The starting design was a 123-residue nanobody (VHH) set against nicotinamidase from Acinetobacter baylyi. All structures and binding effects described here were computed, not measured.

Target sequence: MLELRMKQANNCALIVVDVQNGFTPGGNLAVAGADQIIPCINQLGTCFDTIVITQDWHPHNHISFASNHLGKQPFDTIQLPYGPQVLWPSHCVQGTQDAELHPALDLPTAQLIIRKGFHRNIDSYSAFMEADRHTSTGLAGYLKERGIDTVYIVGIATDFCVAWTAIDASKAGLNSYVIIDACKAIDMNGSLQHAWQEMLASGVQRISSRNILV

Starting design: EVQLVESGGGLVQAGGSLRLFCAASGFSVSTSIMAWLRQAPGKRREWVATITASESKWYADSVKDRFTISRDNAKNTVSLQMNSLKPEDTAIYFCARLGLSRFRMPYTMSWYWGQGTQVTVSS

Numbering runs sequentially along each chain, not by an antibody scheme. CDR3 supplied most of the interface. Its Leu98, Met109 and Trp111 gathered around target Phe75, joined by Thr50 and Trp58 from CDR2. Binder Met105 lay against the target's helical Ala163, Trp164 and Glu198, and binder Tyr107 against target Phe160 and Ser191. Framework residues, including Trp47, met the target loop around Gln73.

The first mutant combined G99M and P106I in CDR3, and it was predicted to help binding greatly. Binder Met99 only grazed target Asn189, as the glycine had. Ile106 kept the proline's contact with target Pro84 but let go of Trp164. Nearby, binder Arg102 gained a hydrogen bond to the target's Asn189 backbone, and it and Arg104 engaged target His194, while binder Phe103, Met105 and Tyr107 gave up contacts. Replacing a glycine and a proline changes the backbone shapes open to a loop, so CDR3 may have settled differently, though neither swap could be credited alone. Both were carried forward.

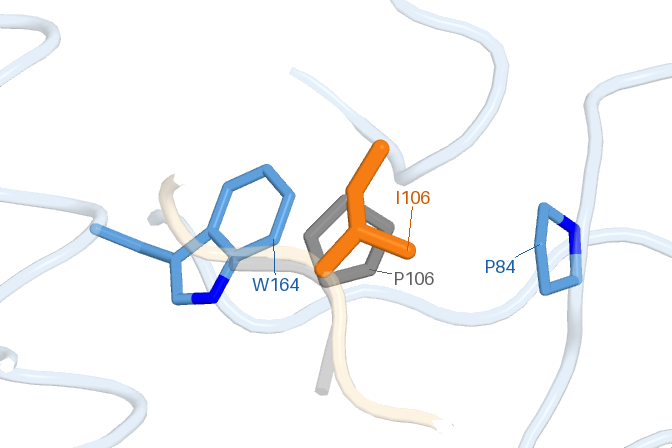
P106I is shown with the old side chain in gray, the new one in orange, and target Pro84 and Trp164 in blue. Throughout, dashed lines are the polar contacts of just the one model drawn; the text follows the consensus of the predictions, so the two can differ.

Swapped into the best design so far, T31R did not appreciably alter predicted binding. This CDR1 position merely brushed target Asn189 as either threonine or arginine, suggesting that the longer, charged side chain found no partner. Elsewhere, the backbone of binder Met105 gained a hydrogen bond to target Trp164, while binder Trp58 and Leu100 lost some packing. Thr31 stayed.

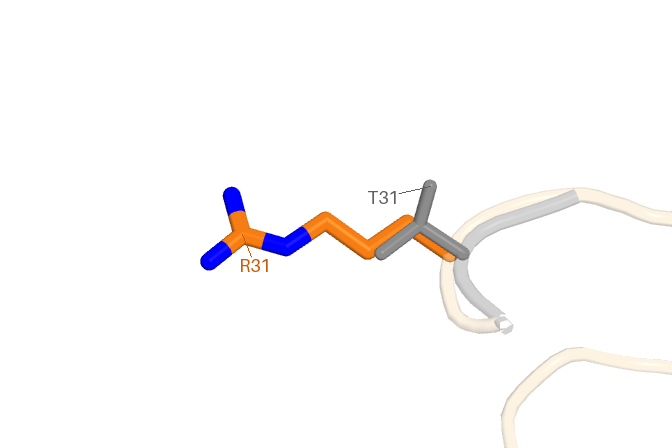
T31R is shown with no target residue near enough to be drawn.

Predicted affinity after L98Y and R102L stood far below that of the best design so far. In CDR3, Leu98 had rested on target Phe75 and hydrogen-bonded through its backbone to target Asn189. Binder Arg102 had bonded to the Asn189 backbone and leaned on target His194. The mutant could not be placed reliably, so there were no new contacts to read. Tyrosine may have been too bulky beside Phe75, and a leucine side chain cannot hydrogen-bond, but the two effects were not separable. Both swaps were dropped.

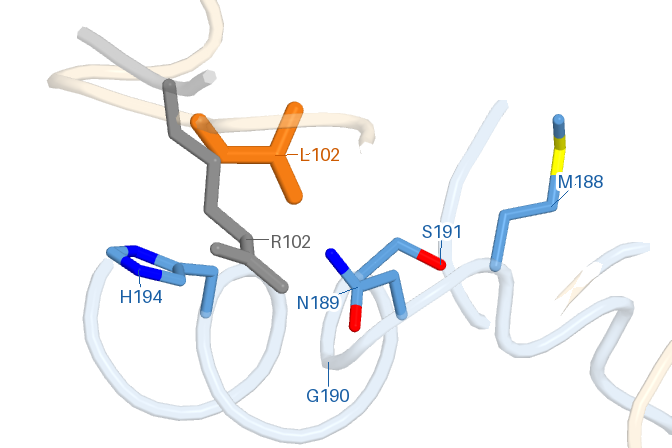
R102L is shown beside target Met188, Asn189, Ser191 and His194.

Given R102N alone, modelled binding rose slightly. The shorter, neutral asparagine gave up arginine's bond to the target's Asn189 backbone, but stayed against target His194 and hydrogen-bonded to it. Binder Arg104 and Tyr107 lost their contacts with that histidine, and binder Met105 left target Ala163. This exchange did not clearly explain the small gain. Asn102 was carried forward.

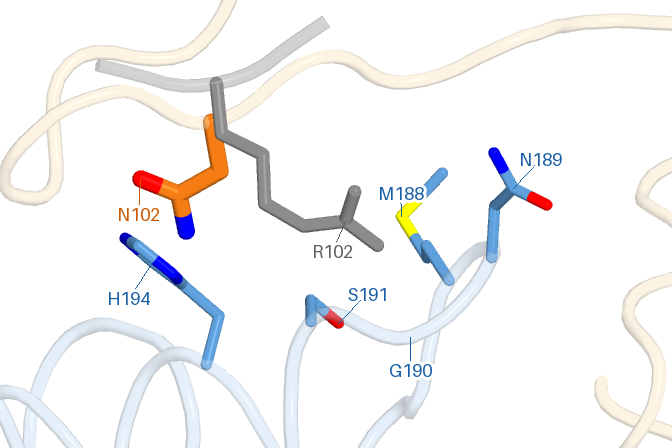
R102N is shown with target Asn189, Gly190, Ser191 and His194.

The CDR3 pair M105L and M109L was expected to leave the complex about as strong as before. Binder Leu105 kept methionine's contacts with target Trp164, Ala195 and Glu198 and added Ala163 and Ile167. Binder Leu109 reproduced the packing against target Phe75, Val86 and Met188, along with the backbone bond to Thr77. One medium-sized hydrophobic side chain appeared to stand in for another at each site. Neither swap was kept.

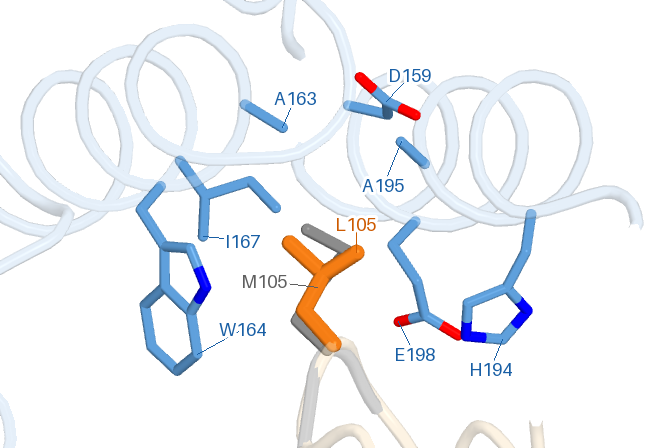
M105L is shown among target Ala163, Trp164, Ile167, Ala195 and Glu198.

M105L by itself likely made the binder neither tighter nor looser than the best design so far, as modelled. Leucine again added target Ala163 and Ile167 to methionine's contacts, and this time its backbone also bonded to target Trp164. Touching more of the helical patch brought no evident benefit, perhaps because methionine already covered it adequately. Met105 stayed.

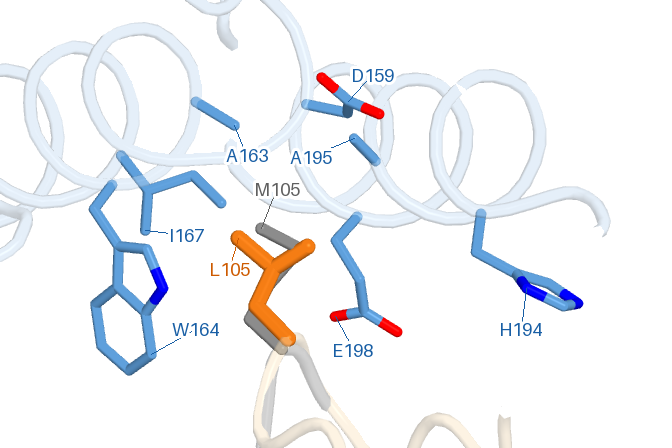
M105L is shown with target Asp159, Ala163, Trp164, Ile167 and Glu198.

Next came W58N with M109L, a combination predicted to hurt binding severely. In CDR2, Trp58 had spread across target Leu29, Ala30, Phe75, Ile186 and Met188 and bonded to the Ala30 backbone. Binder Met109 had also touched target Phe75 and Met188, along with Val86. No trustworthy bound arrangement emerged for the mutant. Altering two side chains on the same hydrophobic patch may have been too much, but the result did not single out either one. The pair was discarded.

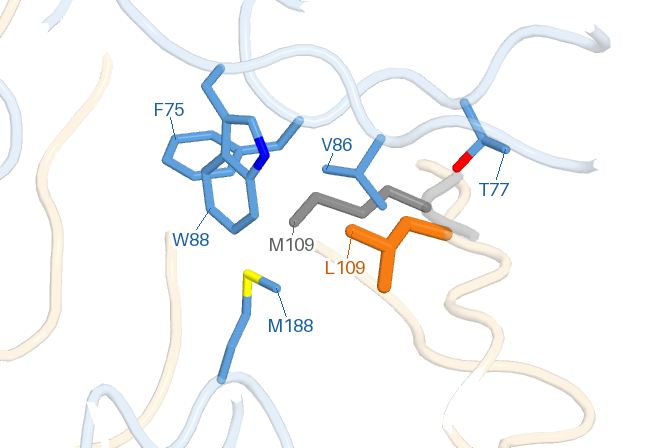
M109L is shown with target Phe75, Thr77, Val86, Trp88 and Met188.

Introduced into the best design so far, N102R and T108I impaired predicted binding. Binder Arg102 traded asparagine's hydrogen bond with target His194 for its earlier one to the Asn189 backbone. Further along CDR3, Ile108 touched target Thr77 and Pro84 just as threonine had. Several backbone hydrogen bonds appeared elsewhere, but binder Trp58 and Leu100 came off target Met188, and binder Leu98 came off target Phe75. Undoing R102N should have cost only a little, so Ile108, which lacks threonine's hydroxyl, plausibly contributed. Neither swap was retained.

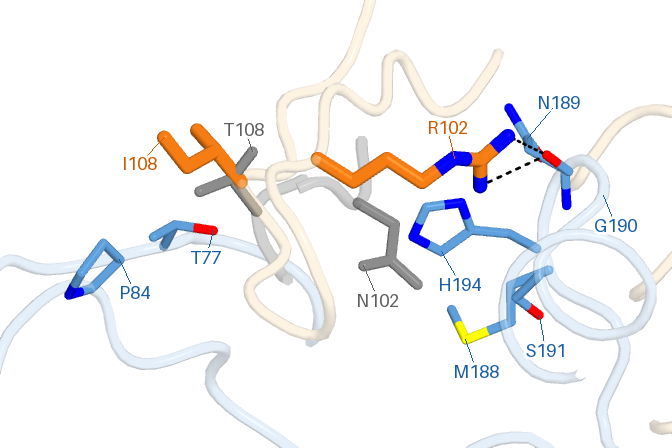
N102R and T108I are shown with target Thr77, Pro84, Asn189 and His194.

Computed affinity after L100I and T108Y stood below that of the best design so far. In CDR3, Ile100 kept leucine's contact with target Met188 but shifted from Ser191 to Asn189. Binder Tyr108 held on to target Pro84 and lost Thr77. A new salt bridge joined binder Arg104 to target Glu198, while binder Trp47, Trp58 and Tyr107 lost contacts. Both mutants that replaced Thr108 had now fared worse, hinting that a small polar residue suited this spot on the target's strands, although it was never changed alone. These swaps were dropped too.

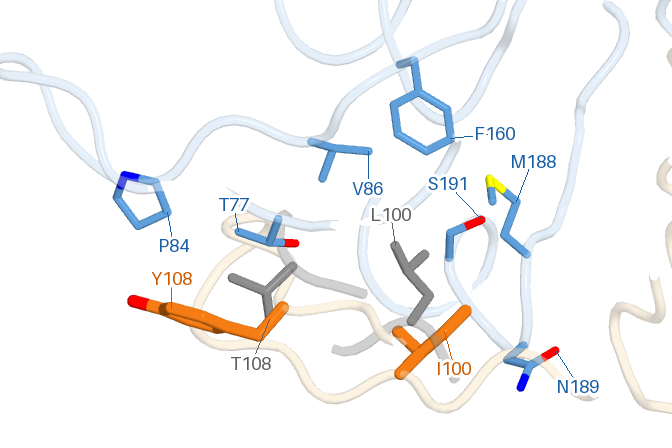
L100I and T108Y are shown with target Thr77, Pro84, Met188, Asn189 and Ser191.

I33M with L100I was predicted to make a tighter binder than the best design so far. In CDR1, Ile33 had touched target Met188 and Asn189. The longer, unbranched Met33 reached target Phe75 while keeping Met188, and its backbone bonded to Asn189. Binder Ile100 again moved from target Ser191 to Asn189. Among other shifts, the backbone of binder Leu98 bonded to target Asn189, and binder Trp111 lost its bond to target Asp76. Bridging Phe75 and Met188 with a flexible hydrophobic chain was a plausible source of the gain, but Met33 was not tested alone. Both swaps were carried forward.

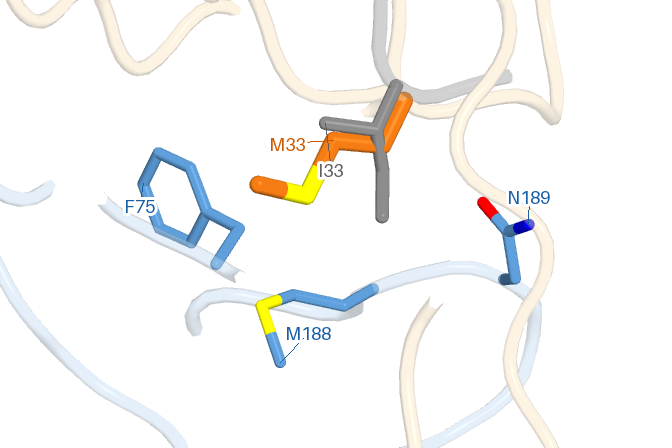
I33M is shown with target Phe75, Met188 and Asn189.

Together, I100F and I106Q were expected to leave the strength of the complex essentially unchanged. Binder Phe100 kept target Met188 and exchanged Asn189 for Phe160 and Ser191, while binder Gln106 sat on target Pro84 as isoleucine had. Binder Met105 and Tyr107 picked up contacts, but the backbone bonds from binder Met33 and Leu98 to target Asn189 disappeared. Added packing and lost hydrogen bonds may have cancelled out. Both isoleucines stayed.

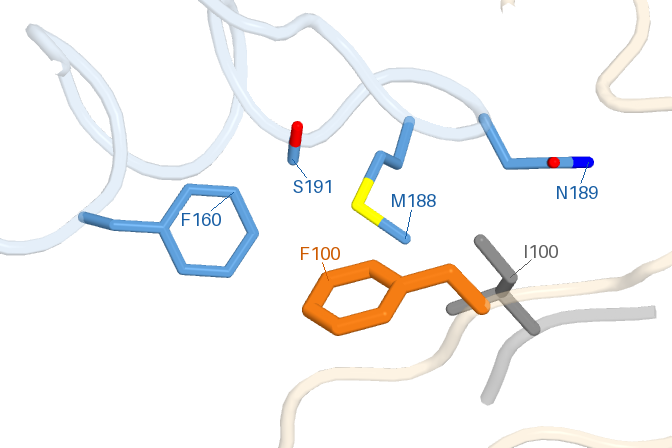
I100F is shown with target Phe160, Met188, Asn189 and Ser191.

Then came W58N on its own, which helped predicted binding slightly. Asparagine gave up tryptophan's reach to target Phe75 and Ile186, yet lay against Leu29 and Ala30 and preserved the hydrogen bond to the Ala30 backbone. Binder Ser56, Leu37 and Arg44 gained contacts with target Val31, Gln73 and Leu70, respectively, so the smaller residue may have let the nanobody reseat. The same swap had fared very poorly alongside M109L, before Met33 and Ile100 were present, suggesting that its effect depended on the surrounding residues. Asn58 was carried forward.

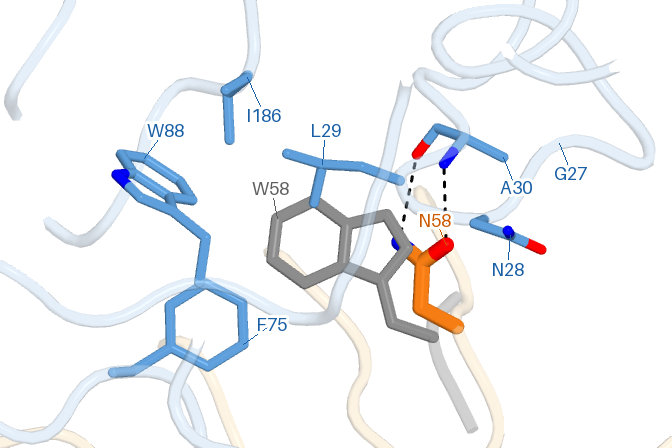
W58N is shown with target Leu29, Ala30, Phe75 and Ile186.

Swapped into the best design so far, T52F and W111L sharply impaired modelled binding. Thr52 in CDR2 had only skimmed target Ile186 and Asp187. Trp111 in CDR3 had lain on target Phe75 and bonded to the Pro74 backbone. The mutant's position on the target was too uncertain to interpret. Leucine offers neither tryptophan's broad ring nor its hydrogen-bond donor, and phenylalanine may have crowded the target loop, so either could have been responsible. Neither was kept.

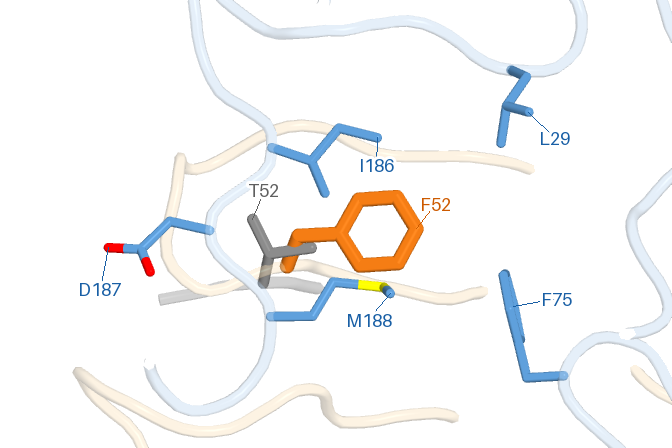
T52F is shown with target Leu29, Phe75, Ile186, Asp187 and Met188.

Given N102R alone, predicted binding rose slightly. In the best design so far, Asn102 still touched target His194 but no longer hydrogen-bonded to it. Arginine kept that packing and reached the backbones of target Met188 and Asn189, while binder Arg104 and Tyr107 regained His194. The opposite swap had been slightly favored earlier, so the preference here appeared small and dependent on which hydrogen bonds the rest of the design allowed. Arg102 was kept.

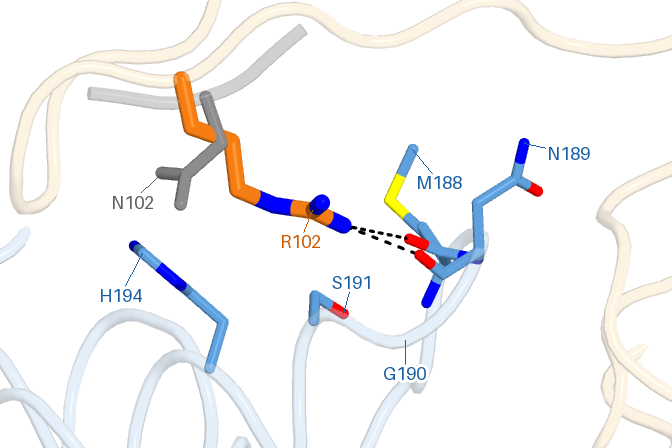
N102R is shown with target Met188, Asn189, Gly190, Ser191 and His194.

That mutant was the best design overall, with a confidently modelled interface and far better predicted binding than the start. It carried I33M, W58N, G99M, L100I and P106I, with position 102 back at its original arginine.

Final design: EVQLVESGGGLVQAGGSLRLFCAASGFSVSTSMMAWLRQAPGKRREWVATITASESKNYADSVKDRFTISRDNAKNTVSLQMNSLKPEDTAIYFCARLMISRFRMIYTMSWYWGQGTQVTVSS

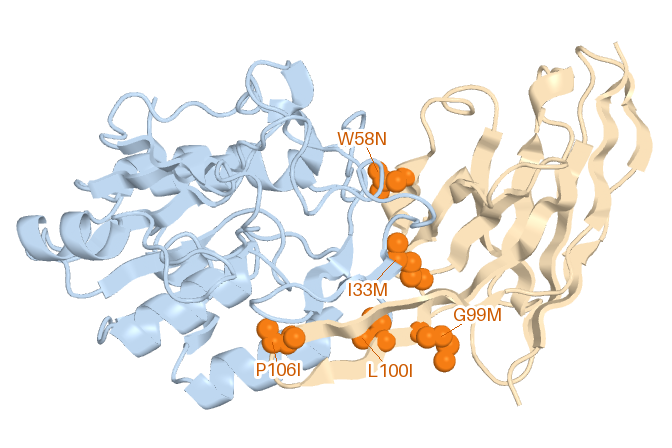
The whole final complex is shown with the target in pale blue, the binder in pale orange, and the side chains that differ from the start as orange spheres.

Overall, the predictions favored hydrophobic cover over target Phe75 and Met188, supplied by binder Met33, Leu98, Met109 and Trp111. They retained a medium-sized hydrophobic residue, methionine or leucine, at binder position 105 against target Trp164, and the unvaried Tyr107 against target Phe160. Around this core they slightly favored polar side chains that could bond to the target's loop backbone: binder Asn58 at target Ala30 and, in the final setting, binder Arg102 at target Met188 and Asn189. The largest gain came from jointly replacing the glycine and proline at binder positions 99 and 106 with methionine and isoleucine.

The predictions disfavored mutants with a larger, more hydrophobic residue in place of binder Thr108, and strongly disfavored L98Y with R102L, W58N with M109L, and T52F with W111L. Each of those three pairs altered a residue resting on target Phe75, which argued for care around that ring. Extra contacts alone, as with binder Leu105, did not ensure better predicted binding.